The target was a DUF2175 domain-containing protein.

Target sequence: MAQFKCYECSRDVNTGQKFTFTKKGSVHYDCFVSSKRKTIDPEKAEMLRTLSLILDSELTHLLNLLRISPEDEASKEIEKSKYKEIEKAAGETTRRIDEL

Starting nanobody (VHH), numbered sequentially along the chain: EVQLVESGGGLVQPGGSLRLSCAASGFDDGGYFDSWVRQAPGKGLEWIGRIFGNGTTEYNPSLKSLVTISRDNSKNTLYLQMNSLRAEDTATYYCAKQSIFRLLYLGDDDEFDYWGQGTTVTVSS

Computed backbone of the complex, before any changes:
């Protein structure tokens, strides 16, 4: 399996860490937000703070969902459905941050 | 709505080459790996390979010499180059996406979250 590296810090992205993805590749949550904070226009700082907290919540939810590990097929389908919802939300939030 | 659309299939002579394309729409977060899978008539699914975010590729060892996977990120398009085609390469070819979040959190990369409708390649004289 190919190893994933954060494009901001060059360290590995490991299981259990909060991370997201942009067109540049994988990036730790903290690295992504910190990098954006360095270049953000002051008038957009509150929006960045808000979106960052939303993304943090979404990624934490993904980590919690993935720990369930259901064994029967009906429960697997419920987890898969919810996982897809939250993953899509996190992707949208990441995009909004990236576009600030 | 997320959509994957394969194109480039058709009739090709043995020994020929073909490049398939897979256009993705509705995705913009980069949270997926891109894969190619095929299914010959009356047979099961056969994994061809995948491409990772850093450009690294992995291939089915039995197909490695015949195929090349690439991606154009500016067009959100995945490619499969096939060379030296033979009759046994006749199949429907699918692109598919696997979640990076699930892979990294669970370590399970056998499940595909989204599939295209497929494009048919027929290798015949």
């Amino acid at each position: 399996m190919a190893q994933f590296k954060c494009y901001e810090c060059s360290r590995d992205v490991n299981t259990g860490q909060k991370f997201t993805f942009t067109k540049k590749g994988s990036v730790h949550y903290d690295c992504f937000v910190s990098s954006k904070r360095k270049t953000i226009d002051p008038e957009k700082a509150e929006m960045l703070r808000t979106l960052s907290l939303i993304l943090d919540s979404e990624l934490t939810h993904l980590l919690n969902l993935l720990r369930i590990s259901p064994e029967d097929e009906a429960s697997k389908e419920i987890e898969k459905s919810k996982y897809k919802e939250i993953e899509k939300a996190a992707g949208e939030t990441t995009r909004r941050i990236d576009e600030l | 709505e997320v959509q994957l659309v394969e194109s480039g299939g058709g009739l090709v002579q043995p020994g020929g080459s073909l490049r398939l394309s897979c256009a993705a729409s509705g995705f913009d977060d980069g949270g997926y790996f891109d894969s190619w899978v095929r299914q010959a008539p009356g047979k099961g699914l056969e994994w061809i390979g995948r491409i990772f975010g850093n450009g690294t590729t992995e291939y089915n060892p039995s197909l490695k010499s015949l195929v090349t996977i690439s991606r154009d990120n500016s067009k959100n398009t995945l490619y499969l180059q096939m060379n030296s085609l033979r009759a046994e390469d006749t199949a429907t070819y699918y692109c598919a996406k696997q979640s990076i979040f699930r892979l990294l959190y669970l370590g399970d990369d056998d499940e595909f979250d989204y599939w295209g409708q497929g494009t048919t390649v027929t290798v015949s004289s």

All structures and binding outcomes described here were computed predictions rather than measurements.

## Round 1

The CDR3 mutations S99L and Y105L lowered predicted affinity relative to the starting design. Both exchanged a hydroxyl-bearing side chain for leucine, but neither design could be placed reliably on the target, so no contacts explained the loss.

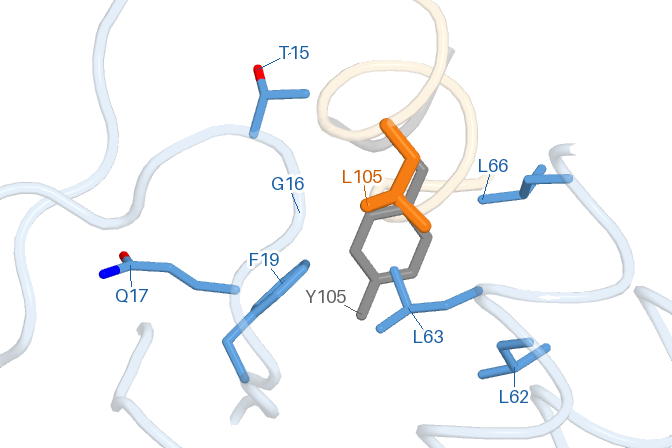
Y105L beside target T15, L63 and L66, with the old side chain in gray, the new one in orange and target residues in blue. Dashes in these pictures mark polar contacts in a single prediction; the text goes by what most predictions agree on, which may be fewer bonds.

## Round 2

With R102N and E111L in CDR3, the nanobody was predicted to bind more weakly. The pair removed a positive and a negative charge, and the binding mode remained uncertain.

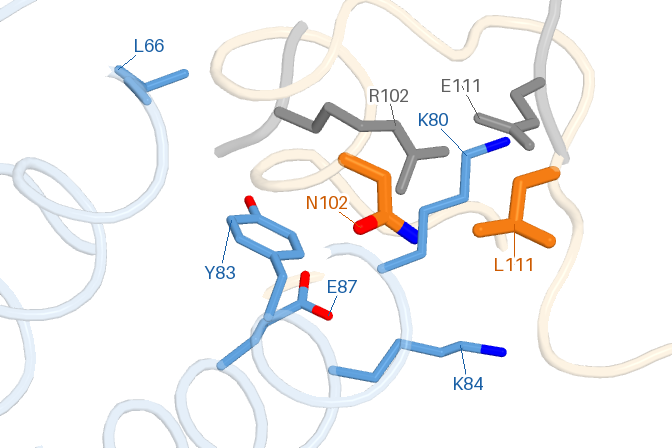
R102N and E111L with target K80, Y83, K84 and E87.

## Round 3

L104E, also in CDR3, gave a predicted loss. A carboxylate may have been a poor substitute for a hydrophobic side chain, although no dependable pose was available to support this.

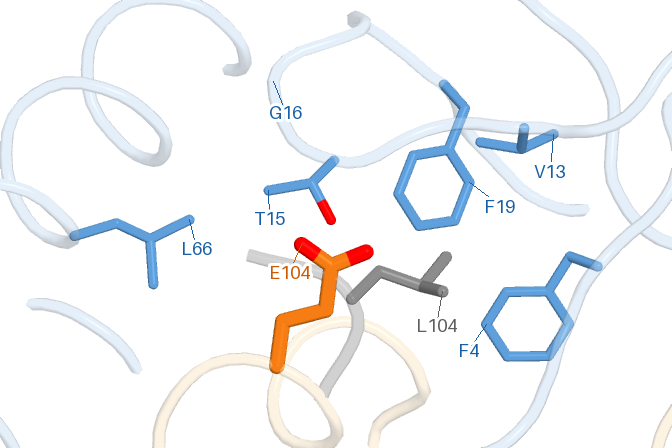
L104E with target F4, T15 and F19.

## Round 4

The CDR1 pair D29Y and G31T left predicted affinity about the same. The larger side chains did not settle the nanobody's orientation, and neither was kept.

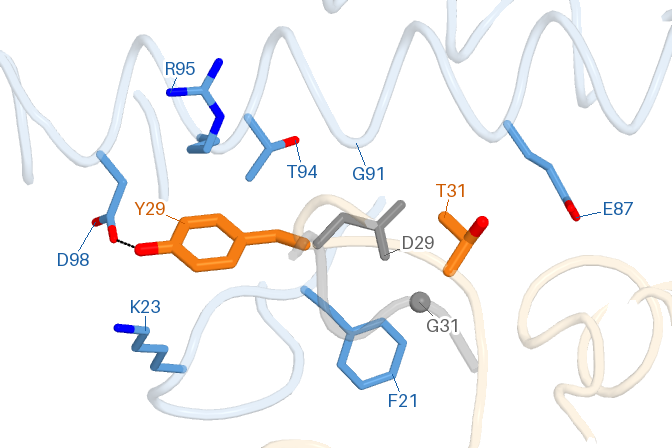
D29Y and G31T with target F21, E87, G91 and R95.

## Round 5

Predicted affinity fell with S99Q and D113S. These lengthened a polar side chain and removed a negative charge in CDR3, but the complex was too uncertain to interpret.

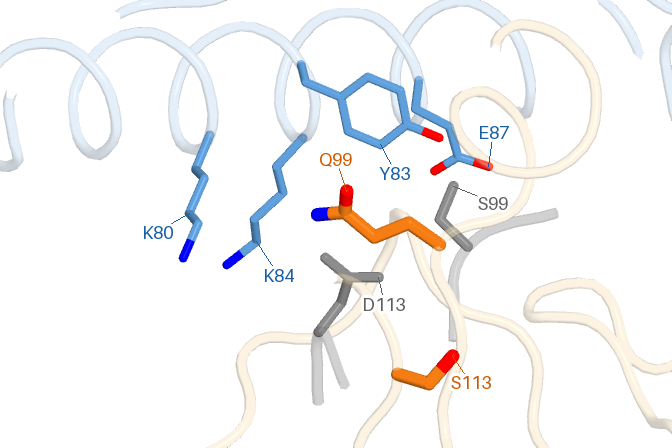
S99Q and D113S with target K80, Y83, K84 and E87.

## Round 6

Combining F52L in CDR2 with S99Y in CDR3 produced a predicted loss, again without a trustworthy pose. Every enlargement of binder S99 had fared poorly, though always alongside another mutation.

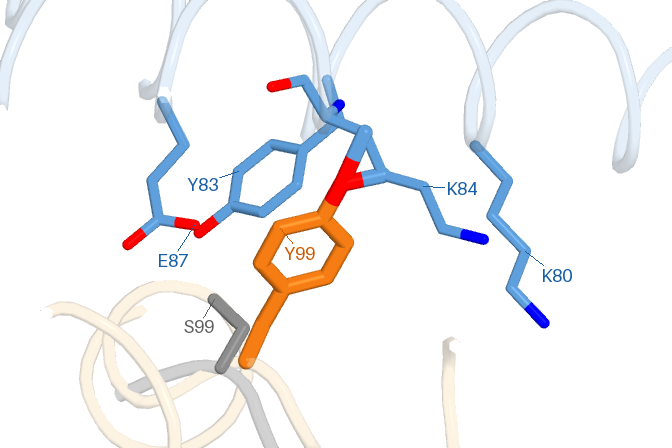
S99Y with target Y83, K84 and E87.

## Round 7

D29Y in CDR1 and F101W in CDR3 raised predicted affinity, and this variant replaced the start as the current lead. A defined pose emerged, with binder Y29 resting against target G91. Binder W101 hydrogen-bonded to the backbone of target F19 and lay among F19, T20, F21, L59, L62, E87 and A90.

Tryptophan offers a broader ring system than phenylalanine and adds an NH donor, which plausibly suited this largely hydrophobic site between strand and helices. The round did not separate the effects of the two mutations.

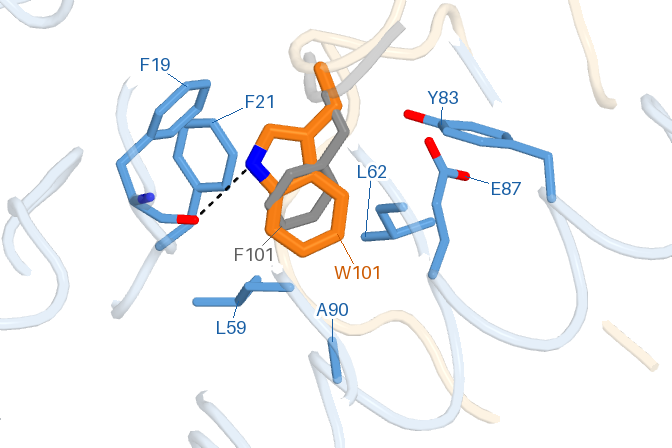
F101W with target F19, F21, L59, L62 and A90.

## Round 8

The modelled interface deteriorated when G31T was made alone in CDR1. Binder G31 had only grazed target F21, whereas threonine packed against it and hydrogen-bonded to target E87. These added contacts did not explain the loss; the loop may have needed glycine's backbone freedom.

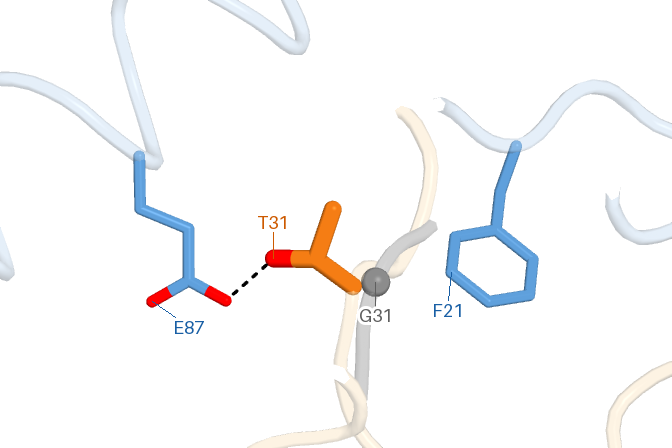
G31T with target F21 and E87.

## Round 9

The CDR3 variant L106R was predicted to bind more tightly and became the current lead. Leucine had simply rested on target L66. Arginine kept that contact, hydrogen-bonded to the backbone of target L66 and I68, and formed a salt bridge with E79. Binder V2 also gained contact with target K88.

Arginine's long, charged side chain appeared well suited to the end of a target helix, where backbone carbonyls lay near an acidic residue.

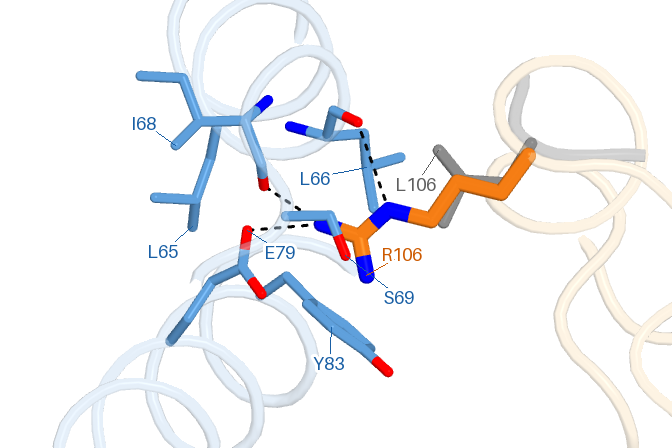
L106R with target L66, I68 and E79.

## Round 10

R106S lowered predicted affinity. Serine still touched target L66 but lost the backbone hydrogen bonds and the salt bridge to E79, presumably because it was short and uncharged. New packing between binder Y32 and target E87 did not compensate.

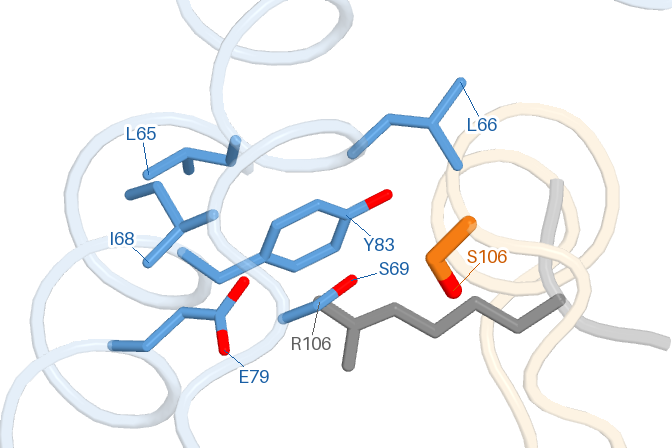
R106S with target L66, I68 and E79.

## Round 11

G30P in CDR1 made no appreciable difference to predicted affinity and was not retained. Glycine had made only glancing contact with target F21 and G91, while proline packed against F21 and T22. Binder R106 added a hydrogen bond to the backbone of target L65.

Losses elsewhere may have offset these gains: binder Y29 gave up the contacts with target T22 and K23 that it made in the current lead, and binder V2 left target K88.

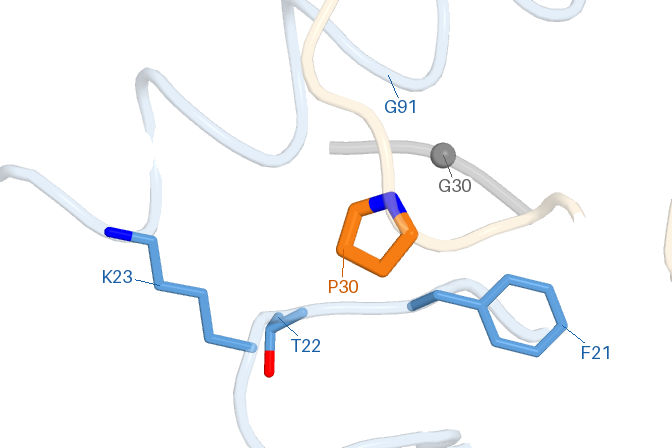
G30P with target F21, T22, K23 and G91.

## Round 12

R106F resulted in a predicted loss. The ring lay against target E79, K80 and Y83, but could not reproduce arginine's hydrogen bonds or salt bridge. Binder V2 and Y29 also lost contacts. Together with the leucine and serine variants, this suggested that position 106 needed charge and hydrogen-bond donors as well as size.

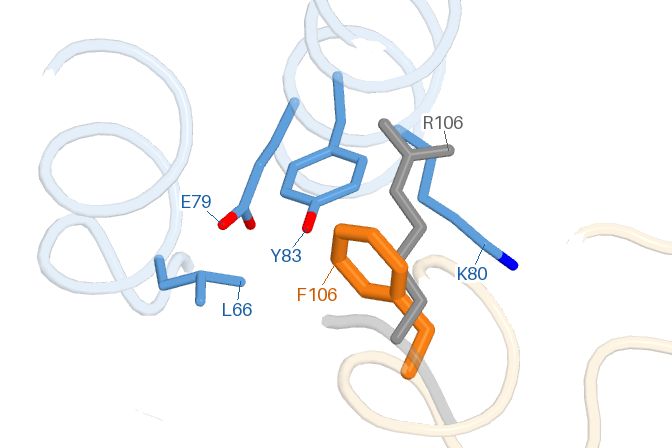
R106F with target L66, E79, K80 and Y83, the old binder superimposed on the new pose.

## Round 13

Predicted affinity fell sharply with Y29T in CDR1 and L104Y in CDR3. In the current lead, binder Y29 covered target F21, T22, K23, G91, T94, R95 and D98, hydrogen-bonding to D98. Threonine made no lasting contact. Binder L104 had packed against target F4 and F19, whereas tyrosine met F19, L62 and L63 and hydrogen-bonded to the F19 backbone.

The pose shifted, and despite some new CDR3 packing, the binder lost the salt bridge from D28 to target R95 and the hydrogen bond from S99 to target E87. Removal of the CDR1 ring, extra bulk in CDR3, or both could have been responsible.

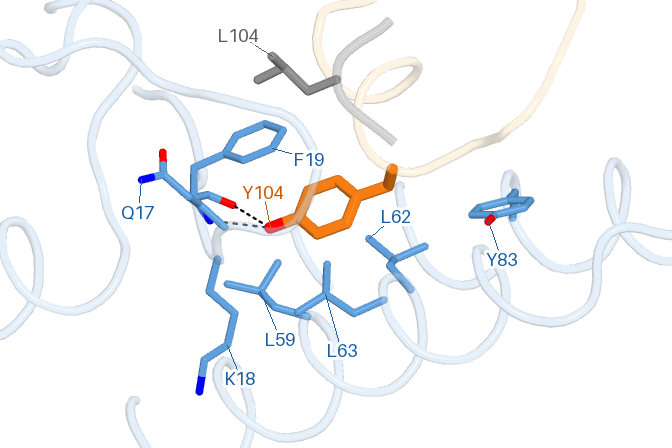
L104Y with target F19, L62 and L63, the old binder superimposed on the new pose.

## Round 14

The W101L variant was predicted to bind more weakly. Leucine kept contact with target F19 and L62 and reached L66, but lost T20, F21, L59, E87 and the hydrogen bond to the F19 backbone. The contacts of binder Y29 also rearranged. This single mutation suggested that hydrophobicity alone was insufficient at position 101, and that tryptophan's breadth or its NH donor mattered.

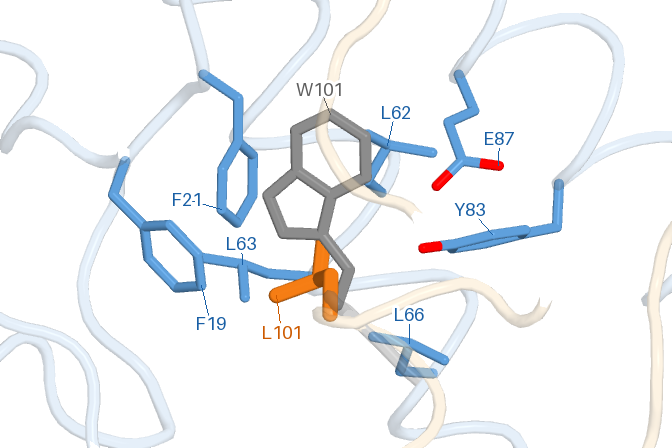
W101L with target F19, F21, L62 and L66.

## Round 15

With I100F and R106L in CDR3, the modelled interface deteriorated. Binder F100 touched target F4 and F21, just as isoleucine had, while binder L106 retained only the packing against target L66. Binder E111 and D113 gained salt bridges to target K84, but binder Y29 lost target T94 and D98. The result agreed with the other replacements of R106, although a cost from I100F could not be excluded.

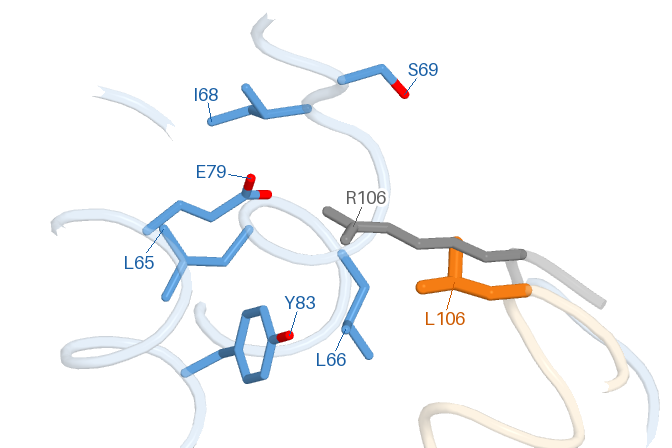
R106L with target L66, I68 and E79.

## Round 16

Y105D in CDR3 reduced predicted affinity. Tyrosine had spanned target T15, L63 and L66, of which aspartate reached only L66. Binder L104 gained a backbone hydrogen bond to target T15, but binder R102 lost target L66, and binder R106 lost its bond to target I68. A short, charged side chain was probably a poor match for this leucine-rich surface.

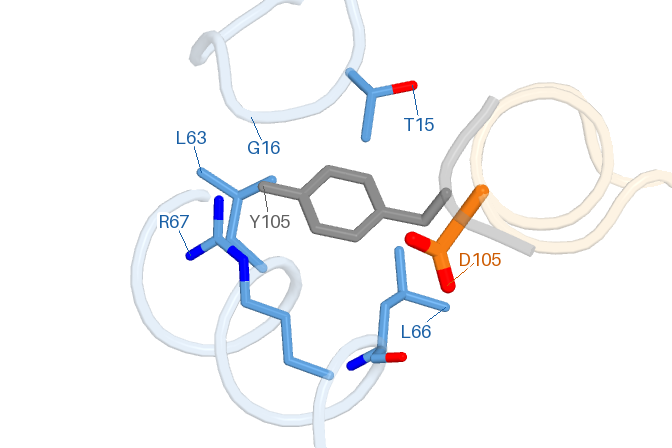
Y105D with target T15, L63 and L66.

## Round 17

G30Y in CDR1 brought a predicted gain and was carried into the current lead. Where glycine had scarcely reached target F21 and G91, tyrosine packed against both, extended to T22, T94, R95 and D98, and hydrogen-bonded to D98. In CDR2, binder F52 and N54 gained contacts with target Q3 and G25, respectively.

Binder Y30 thus took over much of the site held by its neighbor Y29, which now lay against target K88 and E92. Adjacent tyrosines seemed to cover more of this helix, and proline had lacked both the reach and the hydroxyl for this role.

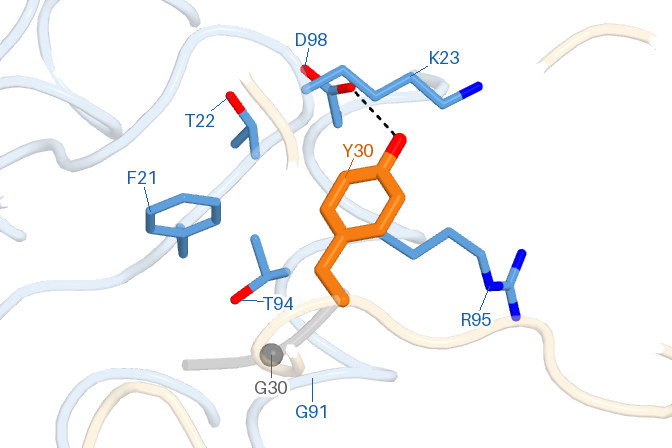
G30Y with target F21, T22, T94, R95 and D98.

## Round 18

The CDR1 mutations D28I and Y30V caused a large predicted loss. Binder D28 had formed a salt bridge with target R95, whereas isoleucine only brushed target E92. Valine kept target F21 and G91 but lost the rest of the tyrosine site, including the hydrogen bond to D98. The new CDR2 contacts also disappeared. Each mutation removed a polar interaction, and their shares of the loss could not be separated.

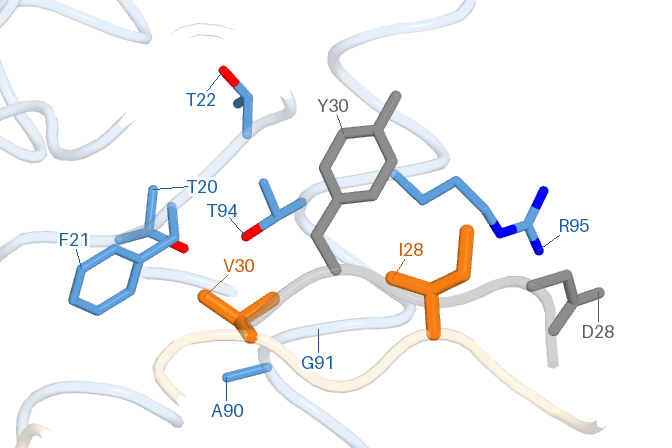
D28I and Y30V with target F21, G91, T94 and R95.

## Final design and target preferences

The best design came from round 17 and carried D29Y, G30Y, F101W and L106R. It was predicted to bind far more tightly than the start, with an interface modelled at moderate confidence.

Final sequence: EVQLVESGGGLVQPGGSLRLSCAASGFDYYGYFDSWVRQAPGKGLEWIGRIFGNGTTEYNPSLKSLVTISRDNSKNTLYLQMNSLRAEDTATYYCAKQSIWRLLYRGDDDEFDYWGQGTTVTVSS

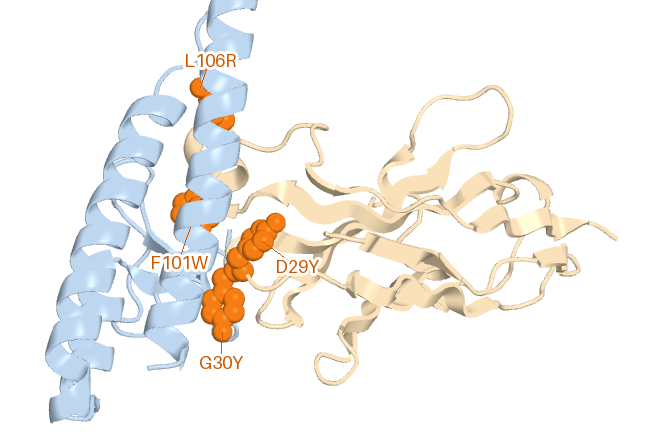
The final complex, with the target in pale blue, the binder in pale orange and side chains that differ from the start as orange spheres.

The predictions favored a binder with tryptophan at 101, filling the site around target F19, L59 and L62, and arginine at 106, reaching target E79 and the backbone near L66. In CDR1 they favored tyrosine at 30, stretching from target F21 to D98, beside tyrosine at 29 and glycine at 31.

Binder L104 and Y105 supplied hydrophobic cover for target F4, F19, L63 and L66. Salt bridges joined binder D28, R102, E111 and D113 to target R95, E87, K80 and K84, respectively, although none of these binder positions was tested alone.

The predictions disfavored acidic residues at binder positions 104 and 105, leucine at 101, threonine at 31 and every uncharged residue tried at 106. The largest predicted losses came from paired mutations that included replacing a CDR1 tyrosine with a small, branched side chain.